# Shaping a nanobody against ScmD

The target is the SynChlorMet cassette protein ScmD from Methanomicrobiales.

Target sequence: MTNQISIPTPGSQISLREEFDDWALLFNPDTGKAVGLTPTGVTIWKSLNEGKDLNGIIAQIQDEYENLPDDLTEDIKNFLDQIVRLGYAQVR

Starting nanobody, numbered sequentially rather than by an antibody scheme: QLQLVESGGGLVQAGGSLRLSCTASGRTYAMGWFRQGPGKEREFVALIDWISGSTYYADSVKGRFTISRDNAKNTLYLQMNSLKSEDTAVYYCAATAGFFDPLSGYSYWGKGTRVTVSS

Predicted starting complex, target first:
């Protein structure tokens, strides 16, 4: 197992608004922009705030849900890259 | 590129039922139904998250419409009961391949299927 995975850190200014049942919004007050997250996206976001690495994120999803797709890891990586590009998180 | 094909639209009398289908060409993580009535803006109808099974409905359809998915067929359904003339619209299927919801502009869209509810 490699000792380093480039996992982004959520911006301290970014708020998660959980006002839509299990669905939520990320809000960036610096840009005034928001993006909606699926319930699984919320799980990933919360896992990042808890300091989990990629394996920890995958384990959390596997613990909470069943019948996960084979491409889950790649799709999580793509999501992490997207939230960095959109300004919701940064790589140290 | 993910492609979505809706079917099941048609003419139905008020109070009736109709089931829409949407088949996706690839993997999705969340899907939803949207609609656009004559002279109106497109509006949200229902969402489903594939992994969690969580659903979310617009207030105007709660208790009348049910969103569901058949994972083996990669197909989304919308069961529409107690239809009203106000439900007349072109219904669009939308999907995401990631963990943003279909409302966020990172969605793939079908061509739509027309539903007409007559009095």
């Amino acid at each position: 197992m490699t000792n380093q995975i480039s996992i982004p850190t959520p911006g301290s200014q970014i708020s998660l608004r959980e006002e839509f049942d299990d669905w939520a919004l990320l809000f960036n007050p610096d840009t005034g922009k928001a993006v909606g997250l699926t319930p699984t996206g919320v799980t990933i976001w919360k896992s990042l705030n808890e300091g989990k690495d990629l394996n920890g994120i995958i384990a959390q999803i596997q613990d909470e849900y069943e019948n996960l797709p084979d491409d889950l890891t790649e799709d999580i990586k793509n999501f992490l890259d997207q939230i960095v590009r959109l300004g919701y998180a940064q790589v140290r | 590129q993910l492609q979505l094909v809706e079917s099941g639209g048609g003419l139905v009398q008020a109070g009736g039922s109709l089931r829409l289908s949407c088949t996706a060409s690839g993997r999705t993580y969340a899907m939803g139904w949207f609609r656009q009535g004559p002279g109106k803006e497109r509006e949200f109808v229902a969402l489903i998250d594939w992994i969690s099974g969580s659903t979310y409905y617009a207030d105007s359809v709660k208790g009348r419409f049910t969103i569901s998915r058949d994972n083996a067929k990669n197909t989304l359904y919308l069961q529409m009961n107690s239809l009203k003339s106000e439900d007349t619209a072109v219904y669009y299927c939308a999907a995401t391949a990631g963990f943003f919801d279909p409302l966020s502009g990172y969605s793939y869209w079908g061509k739509g299927t027309r539903v007409t509810v007559s009095s």

All structures and outcomes here are computed, not measured, and real binding may differ.

## The CDR3 phenylalanines and their surroundings

Round 1 changes binder Ser52 to Ile and Phe99 to His, and is strongly disfavored by the calculation. Phe99, in CDR3, nestles among target Thr40, Gly41, Ile44, Asp75, Ile76 and Phe79. Histidine hydrogen-bonds to Asp75 but gives up Gly41, Ile44 and Ile76, and the nanobody shifts. Poorer filling of this pocket probably outweighs the contact Ile52 adds with target Pro39.

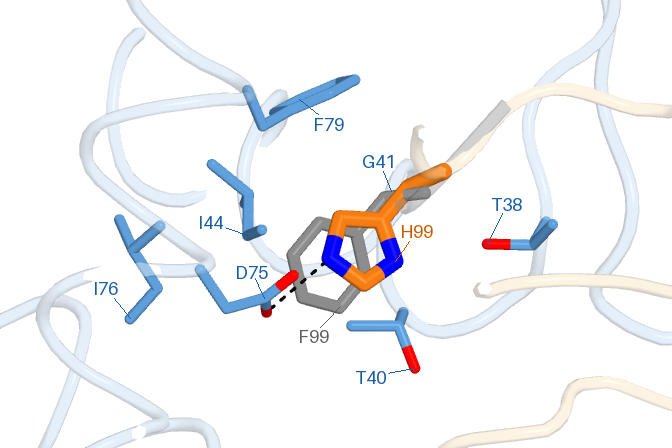
Phe99 (gray) to His (orange), with target residues in blue, including Ile44, Asp75, Ile76 and Phe79. Here and below, any dashes link polar atoms that lie close in one sampled model; a bond that most other predictions lack is treated as absent in the text.

Round 2, Asp49 to Val with Phe100 to Tyr, is predicted to be very damaging. Binder Asp49 ordinarily hydrogen-bonds to target Thr40, while Phe100 lies against target Val35, Leu37, Phe79, Gln82, Ile83 and Leu86. The variant cannot be placed reliably, so I can only infer the cost of losing that bond and bringing a hydroxyl to a largely greasy patch.

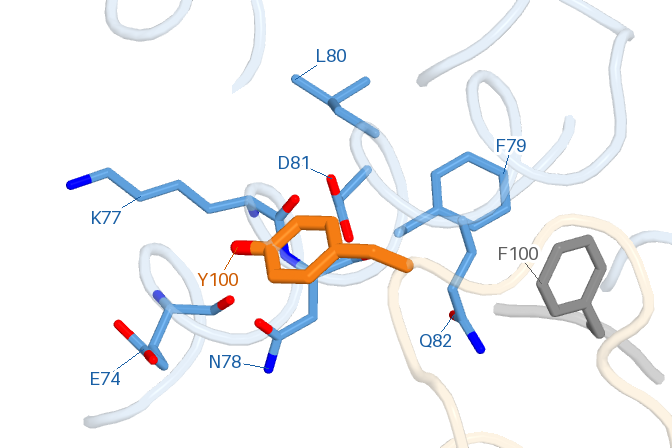
Phe100 to Tyr, overlaid on the earlier pose, with target Asn78, Phe79 and Gln82.

In round 3, Tyr29 to Gln and Pro102 to Tyr underperform badly in silico. Gln29, in CDR1, preserves the hydrogen bond to target Asp75 but loses the ring's contact with target Pro69. Pro102 only grazes target Trp23, and its replacement finds no stable partner. Losing proline's restraint on CDR3 may also matter.

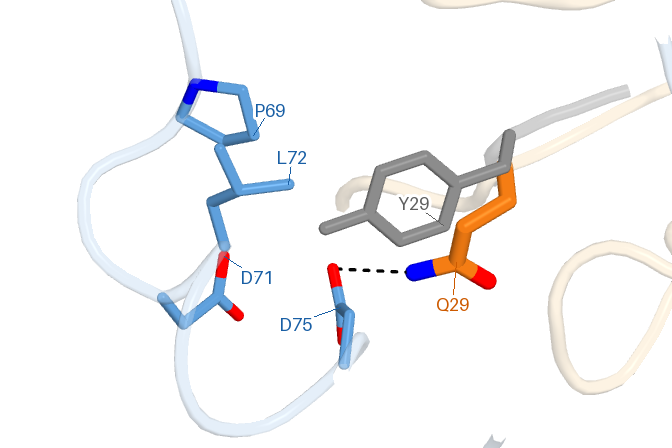
Tyr29 to Gln beside target Pro69 and Asp75.

Round 4 combines Leu47 to Phe, Thr55 to Val and Ser104 to Ile, and the calculation disfavors it. Position 47 still rests on target Trp23, and 55 stays peripheral. Ile104 exchanges a hydrogen bond to the backbone of target Gly36 for contact with Val35, while binder Ser54 lets go of target Asp22. The new contacts apparently fail to repay these losses.

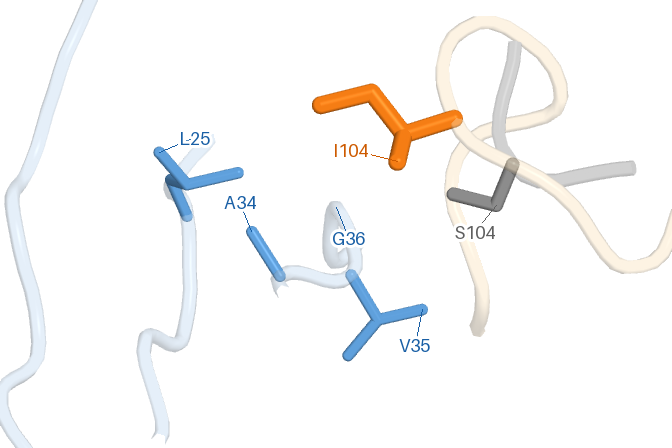
Ser104 to Ile near target Val35 and Gly36.

Round 5, Phe100 to Leu with Tyr106 to Glu, is predicted to be tolerated without gain, so the starting sequence remains the working design. Leucine retains target Val35, Phe79 and Gln82, suggesting that a smaller hydrophobe can serve here. Glu106 abandons tyrosine's contacts with target Val35 and Leu86, though binder Ser104 picks up Val35. The contacts do not explain why so much lost packing costs so little.

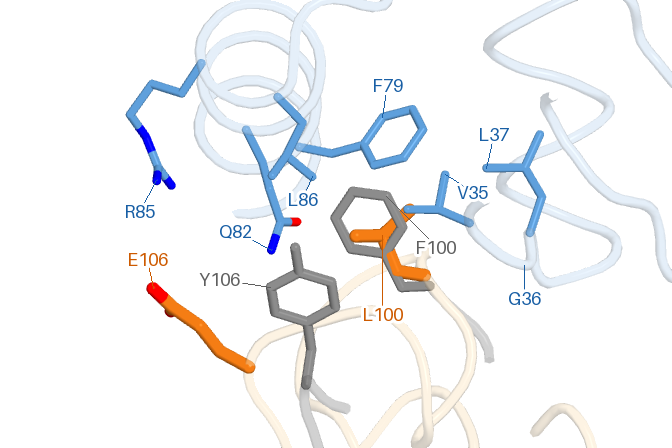
Phe100 to Leu and Tyr106 to Glu, with target Val35, Phe79, Gln82 and Leu86.

## The loops facing target Trp23, Tyr65 and Asp75

Round 6 takes Tyr29 to Lys and Ala30 to Gln, and is heavily disfavored by the calculation. No dependable arrangement emerges. Lysine might seem suited to target Asp75, but it removes the ring lying on target Pro69, and glutamine may be too large where alanine meets target Trp23.

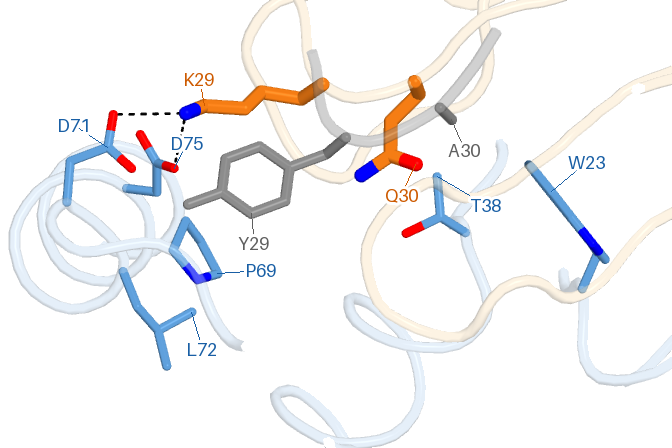
Tyr29 to Lys and Ala30 to Gln, with target Trp23, Pro69 and Asp75.

In round 7, Asp49 to Gly, Ser52 to Arg and Ser104 to Gly are predicted to be severely damaging. The glycines delete side chains that hydrogen-bond to target Thr40 and Gly36, and arginine puts bulk where a small serine meets target Tyr65. With the docking uncertain, any of these could be responsible.

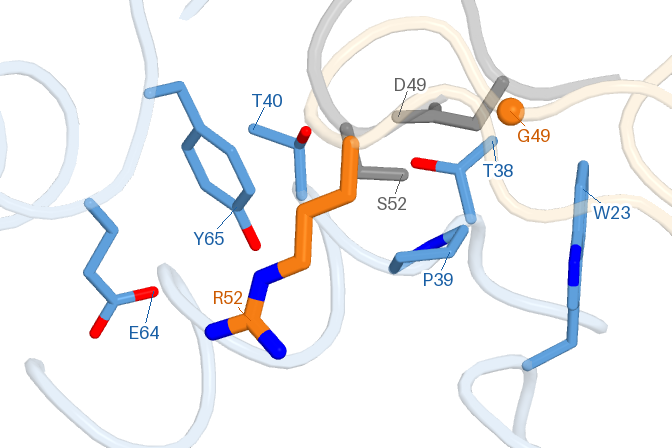
Ser52 to Arg and Asp49 to Gly, overlaid on the earlier pose, with target Trp23, Thr40 and Tyr65.

Round 8 pairs Ile51 to Val with Phe99 to Ile and greatly underperforms in silico. Valine shortens a side chain that reaches target Tyr65 and Leu68, and branched isoleucine may fit poorly where the flat ring sits between the target's helices. There is no trustworthy complex to inspect, but preserving hydrophobicity alone seems insufficient.

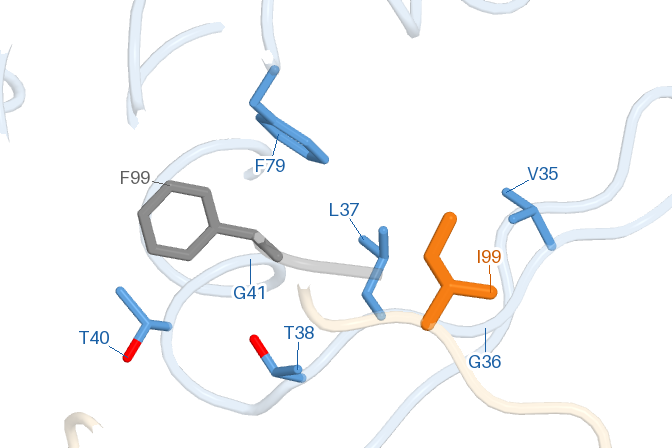
Phe99 to Ile, superposed on the earlier pose, with target Thr38, Gly41 and Phe79.

Round 9 brings Arg27 to Gly, Tyr29 to Glu and Ile48 to Thr, which the calculation strongly disfavors. Arg27's salt bridges to target Asp71 and Asp75 vanish, and Glu29 sets a negative charge beside that same Asp75. Electrostatics is the likely explanation, since position 48 only brushes target Trp23 before and after.

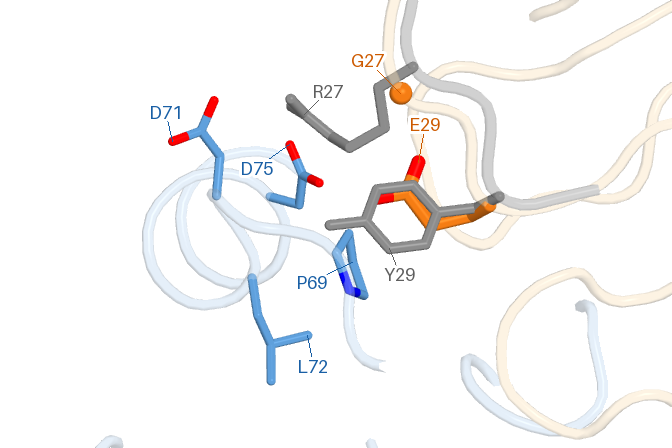
Tyr29 to Glu and Arg27 to Gly, with target Pro69, Asp71 and Asp75.

Round 10, Arg27 to Gln and Phe99 to Thr, is predicted to be highly damaging. The nanobody finds no convincing placement. Neutral glutamine cannot reproduce the salt bridges, and threonine is probably too small and polar for the pocket lined by target Ile44, Ile76 and Phe79.

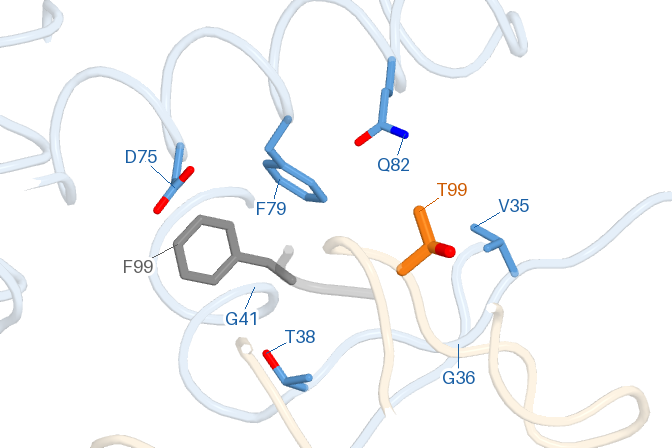
Phe99 to Thr, overlaid on the earlier pose, with target Thr38, Asp75 and Phe79.

## Along the target's strands

Round 11 changes Tyr56 to Trp, Phe100 to Arg and Tyr106 to His, and underperforms by a wide margin in silico. Tryptophan enlarges the residue beside target Phe20 and Asp21, while the other substitutions bring charge and polarity to the patch around target Val35 and Leu86. I suspect the cost of burying arginine, although the model is too uncertain to show it.

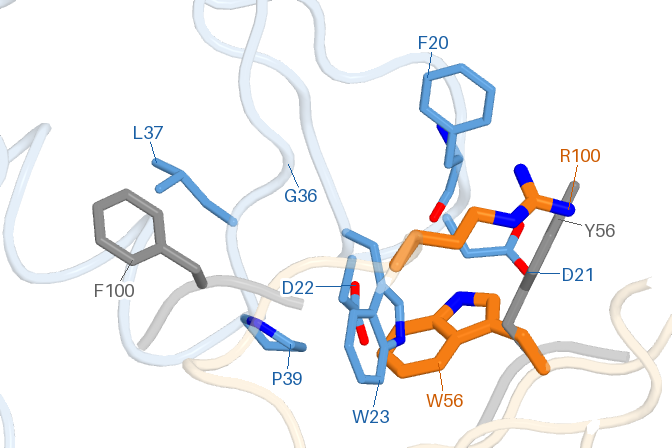
Phe100 to Arg and Tyr56 to Trp, superposed on the earlier pose, with target Phe20, Asp21, Trp23 and Leu37.

In round 12, Ala30 to Thr, Phe100 to His and Ser104 to Tyr are sharply disfavored by the calculation. Position 30 moves from target Trp23 to Thr38, His100 hardly reaches target Phe79, and Tyr104 loses the hydrogen bond to target Gly36. Leaving Phe100's hydrophobic patch nearly vacant is a plausible cause.

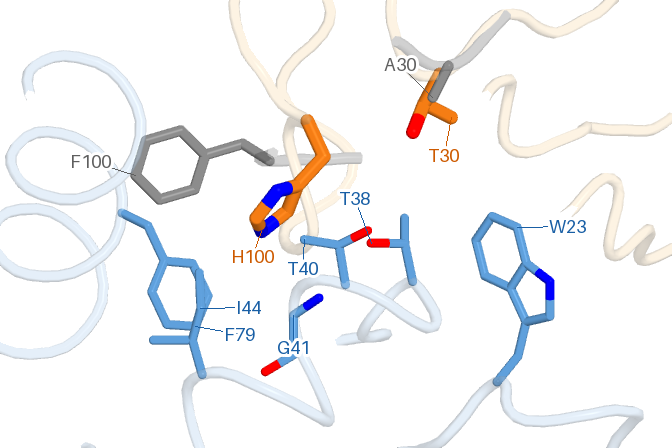
Phe100 to His and Ala30 to Thr, with the old binder laid onto the new pose, near target Trp23, Thr38 and Phe79.

Round 13, Trp50 to Leu and Ser104 to Leu, is predicted to be tolerated, with no real change, and is not kept. Neither residue at 50 engages the target consistently. Leu104 replaces the bond to target Gly36 with packing against target Leu25, so that hydrogen bond appears dispensable.

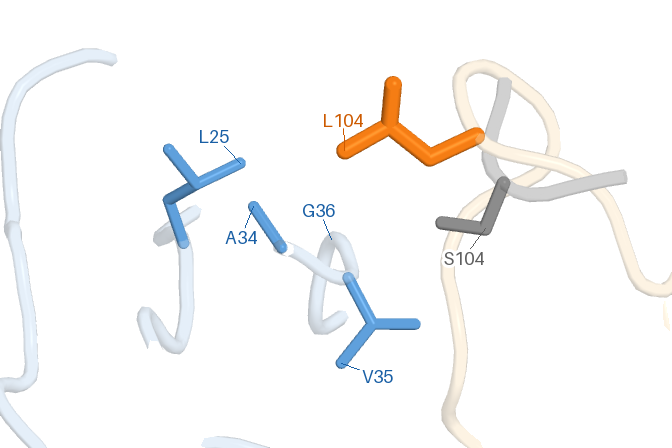
Ser104 to Leu near target Leu25, Val35 and Gly36.

Round 14 takes Ser54 to Arg and Tyr56 to Arg, and is favored by the calculation. At 54, a hydrogen bond to target Asp22 becomes a salt bridge, with added packing on target Pro39. At 56, contacts with target Phe20 and Asp21 give way to a salt bridge with Glu19 and packing on Trp23. Long, positive side chains in CDR2 seem to complement this acidic stretch, and both enter the working design.

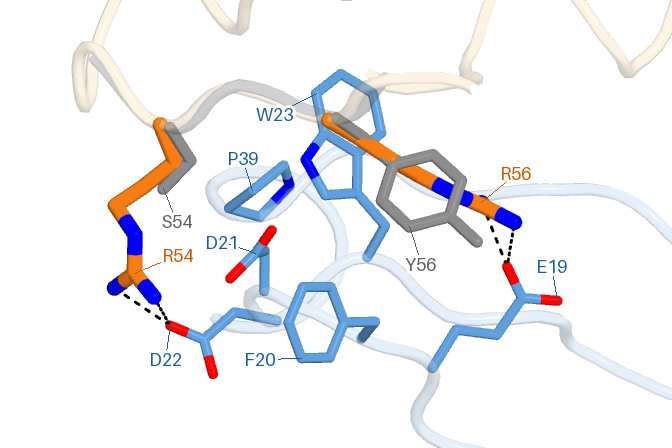
Ser54 to Arg and Tyr56 to Arg, with target Glu19, Asp22, Trp23 and Pro39.

## The hydrophobic patch and the rims

In round 15, Arg27 to Tyr and Ser104 to Gly underperform the new working design in silico. Tyr27 lies on target Pro69 but forfeits the salt bridges to Asp71 and Asp75. Glycine removes the contact that Ser104 now makes with target Val35. Either loss could contribute, as could a more flexible CDR3.

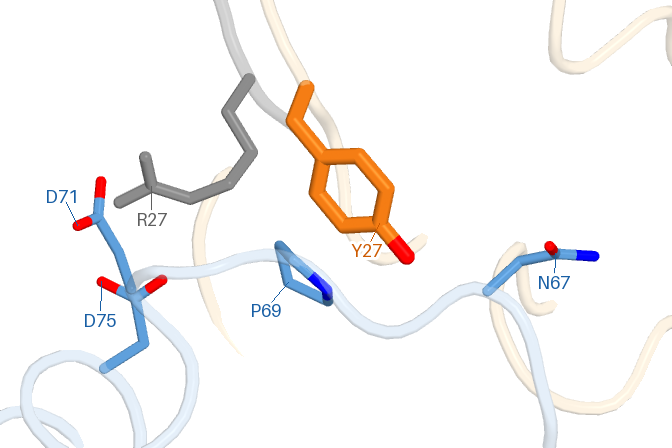
Arg27 to Tyr among target Asn67, Pro69, Asp71 and Asp75.

Round 16, Asp49 to His with Phe100 to Ser, is predicted to be very damaging. His49 keeps target Trp23, Pro39 and a hydrogen bond to Thr40, whereas Ser100 offers only a hydrogen bond to target Gln82 in place of broad nonpolar packing. That points toward position 100, although binder Arg27 also loses its salt bridges.

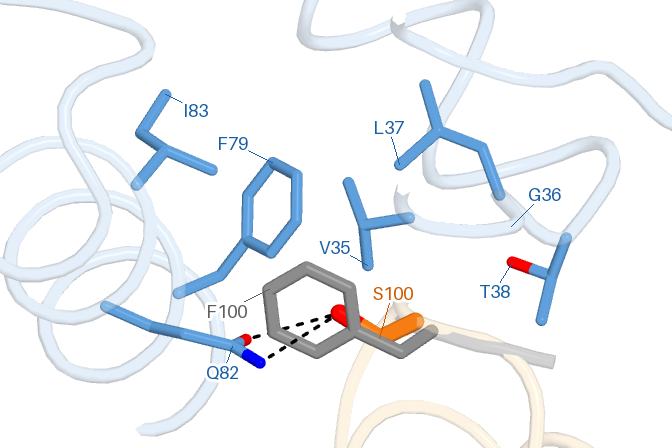
Phe100 to Ser, with target Val35, Leu37, Phe79 and Gln82.

Round 17, Leu103 to Arg with Tyr106 to Phe, is predicted to be advantageous. Leu103 has no lasting partner, but arginine reaches target Glu19 to form a salt bridge. Phe106 retains target Val35 and Leu86, so that packing needs no hydroxyl. The added charge pair is the most visible explanation, though neither substitution is tested alone. Both are carried forward.

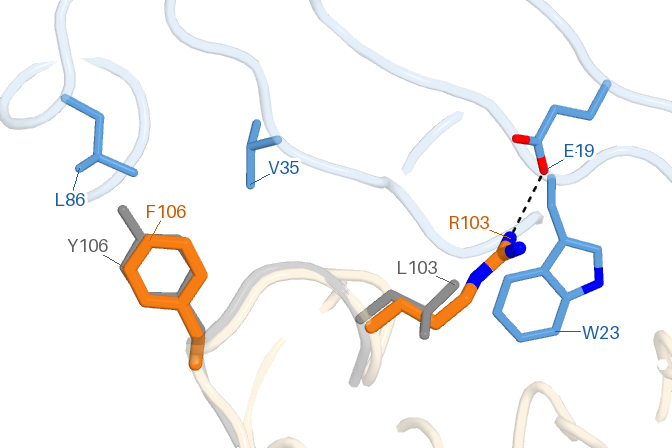
Tyr106 to Phe and Leu103 to Arg, with target Glu19, Val35 and Leu86.

In round 18, Arg27 to Tyr, Thr28 to Pro and Ser107 to Ala outperform the working design in silico, and all are kept. Tyr27 again trades the salt bridges for target Pro69, but now also hydrogen-bonds to the backbone of target Asn67. Positions 28 and 107 make no persistent target contact before or after, though proline may help set CDR1's shape. Given round 15, the value of this tyrosine seems to depend on the accompanying substitutions.

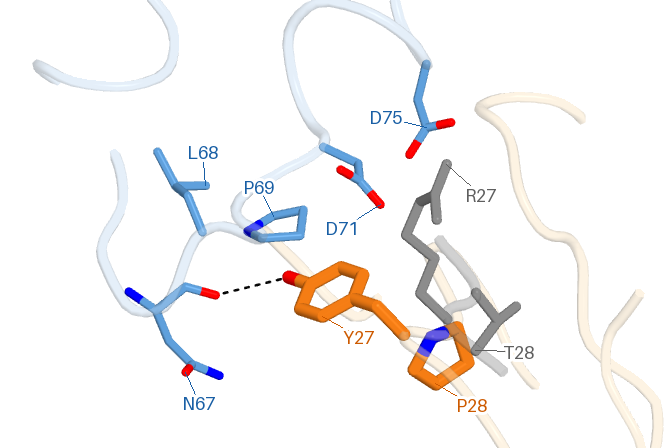
Arg27 to Tyr and Thr28 to Pro, with target Asn67, Pro69 and Asp71.

Round 19 combines Tyr27 to His, Tyr29 to Val and Phe100 to His, and is strongly disfavored by the calculation. CDR1 loses its hydrogen bonds to target Asn67 and Asp75. The nanobody shifts, with His100 leaving the helix bearing target Phe79 to lie against Trp23, Gly36 and Leu37. Disturbing both sides of the interface probably accounts for the result.

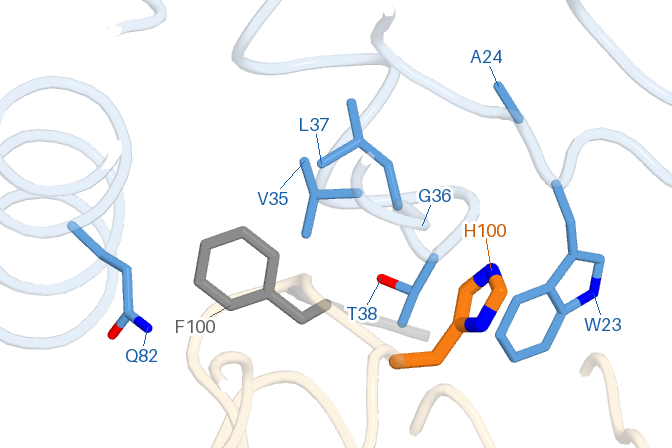
Phe100 to His, with target Trp23, Gly36 and Leu37.

## The whole interface

The best design is that of round 18, which far outperforms the start in silico. It carries Arg27 to Tyr, Thr28 to Pro, Ser54 to Arg, Tyr56 to Arg, Leu103 to Arg, Tyr106 to Phe and Ser107 to Ala.

Final sequence: QLQLVESGGGLVQAGGSLRLSCTASGYPYAMGWFRQGPGKEREFVALIDWISGRTRYADSVKGRFTISRDNAKNTLYLQMNSLKSEDTAVYYCAATAGFFDPRSGFAYWGKGTRVTVSS

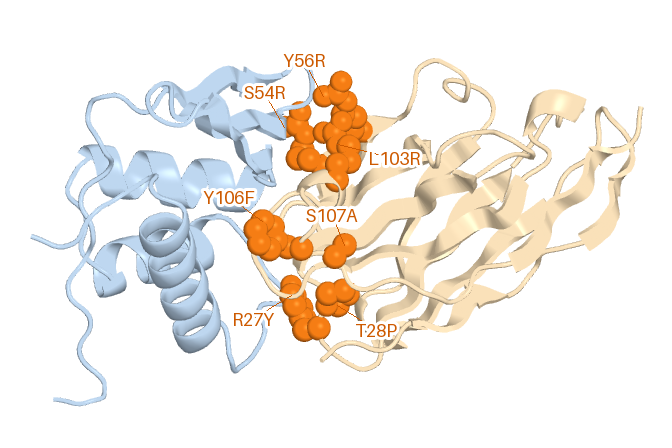
The final complex, with the target pale blue, the binder pale orange and side chains that differ from the start as orange spheres.

Because substitutions always come in groups, the preferences at single positions are inferences. The predictions favor a hydrophobic center in CDR3. Binder Phe99 fills the pocket between the target's helices, while the backbones of residues 99 and 101 hydrogen-bond to target Thr38 and Gly36. Position 100 suits phenylalanine, with leucine tolerated, and Phe106 covers the edge of the same patch, though its ring appears optional.

Around this center, the predictions favor arginines at binder 54, 56 and 103, facing target Glu19, Asp21 and Asp22. They also favor keeping binder Asp49 against target Thr40, Ile51 against target Tyr65 and Leu68, and Tyr29 against target Pro69 and Asp75. Position 27 can use arginine for salt bridges or, in the final context with Pro28, tyrosine against the target's loop.

The changes to avoid, on these predictions, are replacing Phe99, putting polar or charged groups at 100, stripping the hydrogen-bonding side chain from 49, and removing the ring at 29, especially for a negative charge beside target Asp75.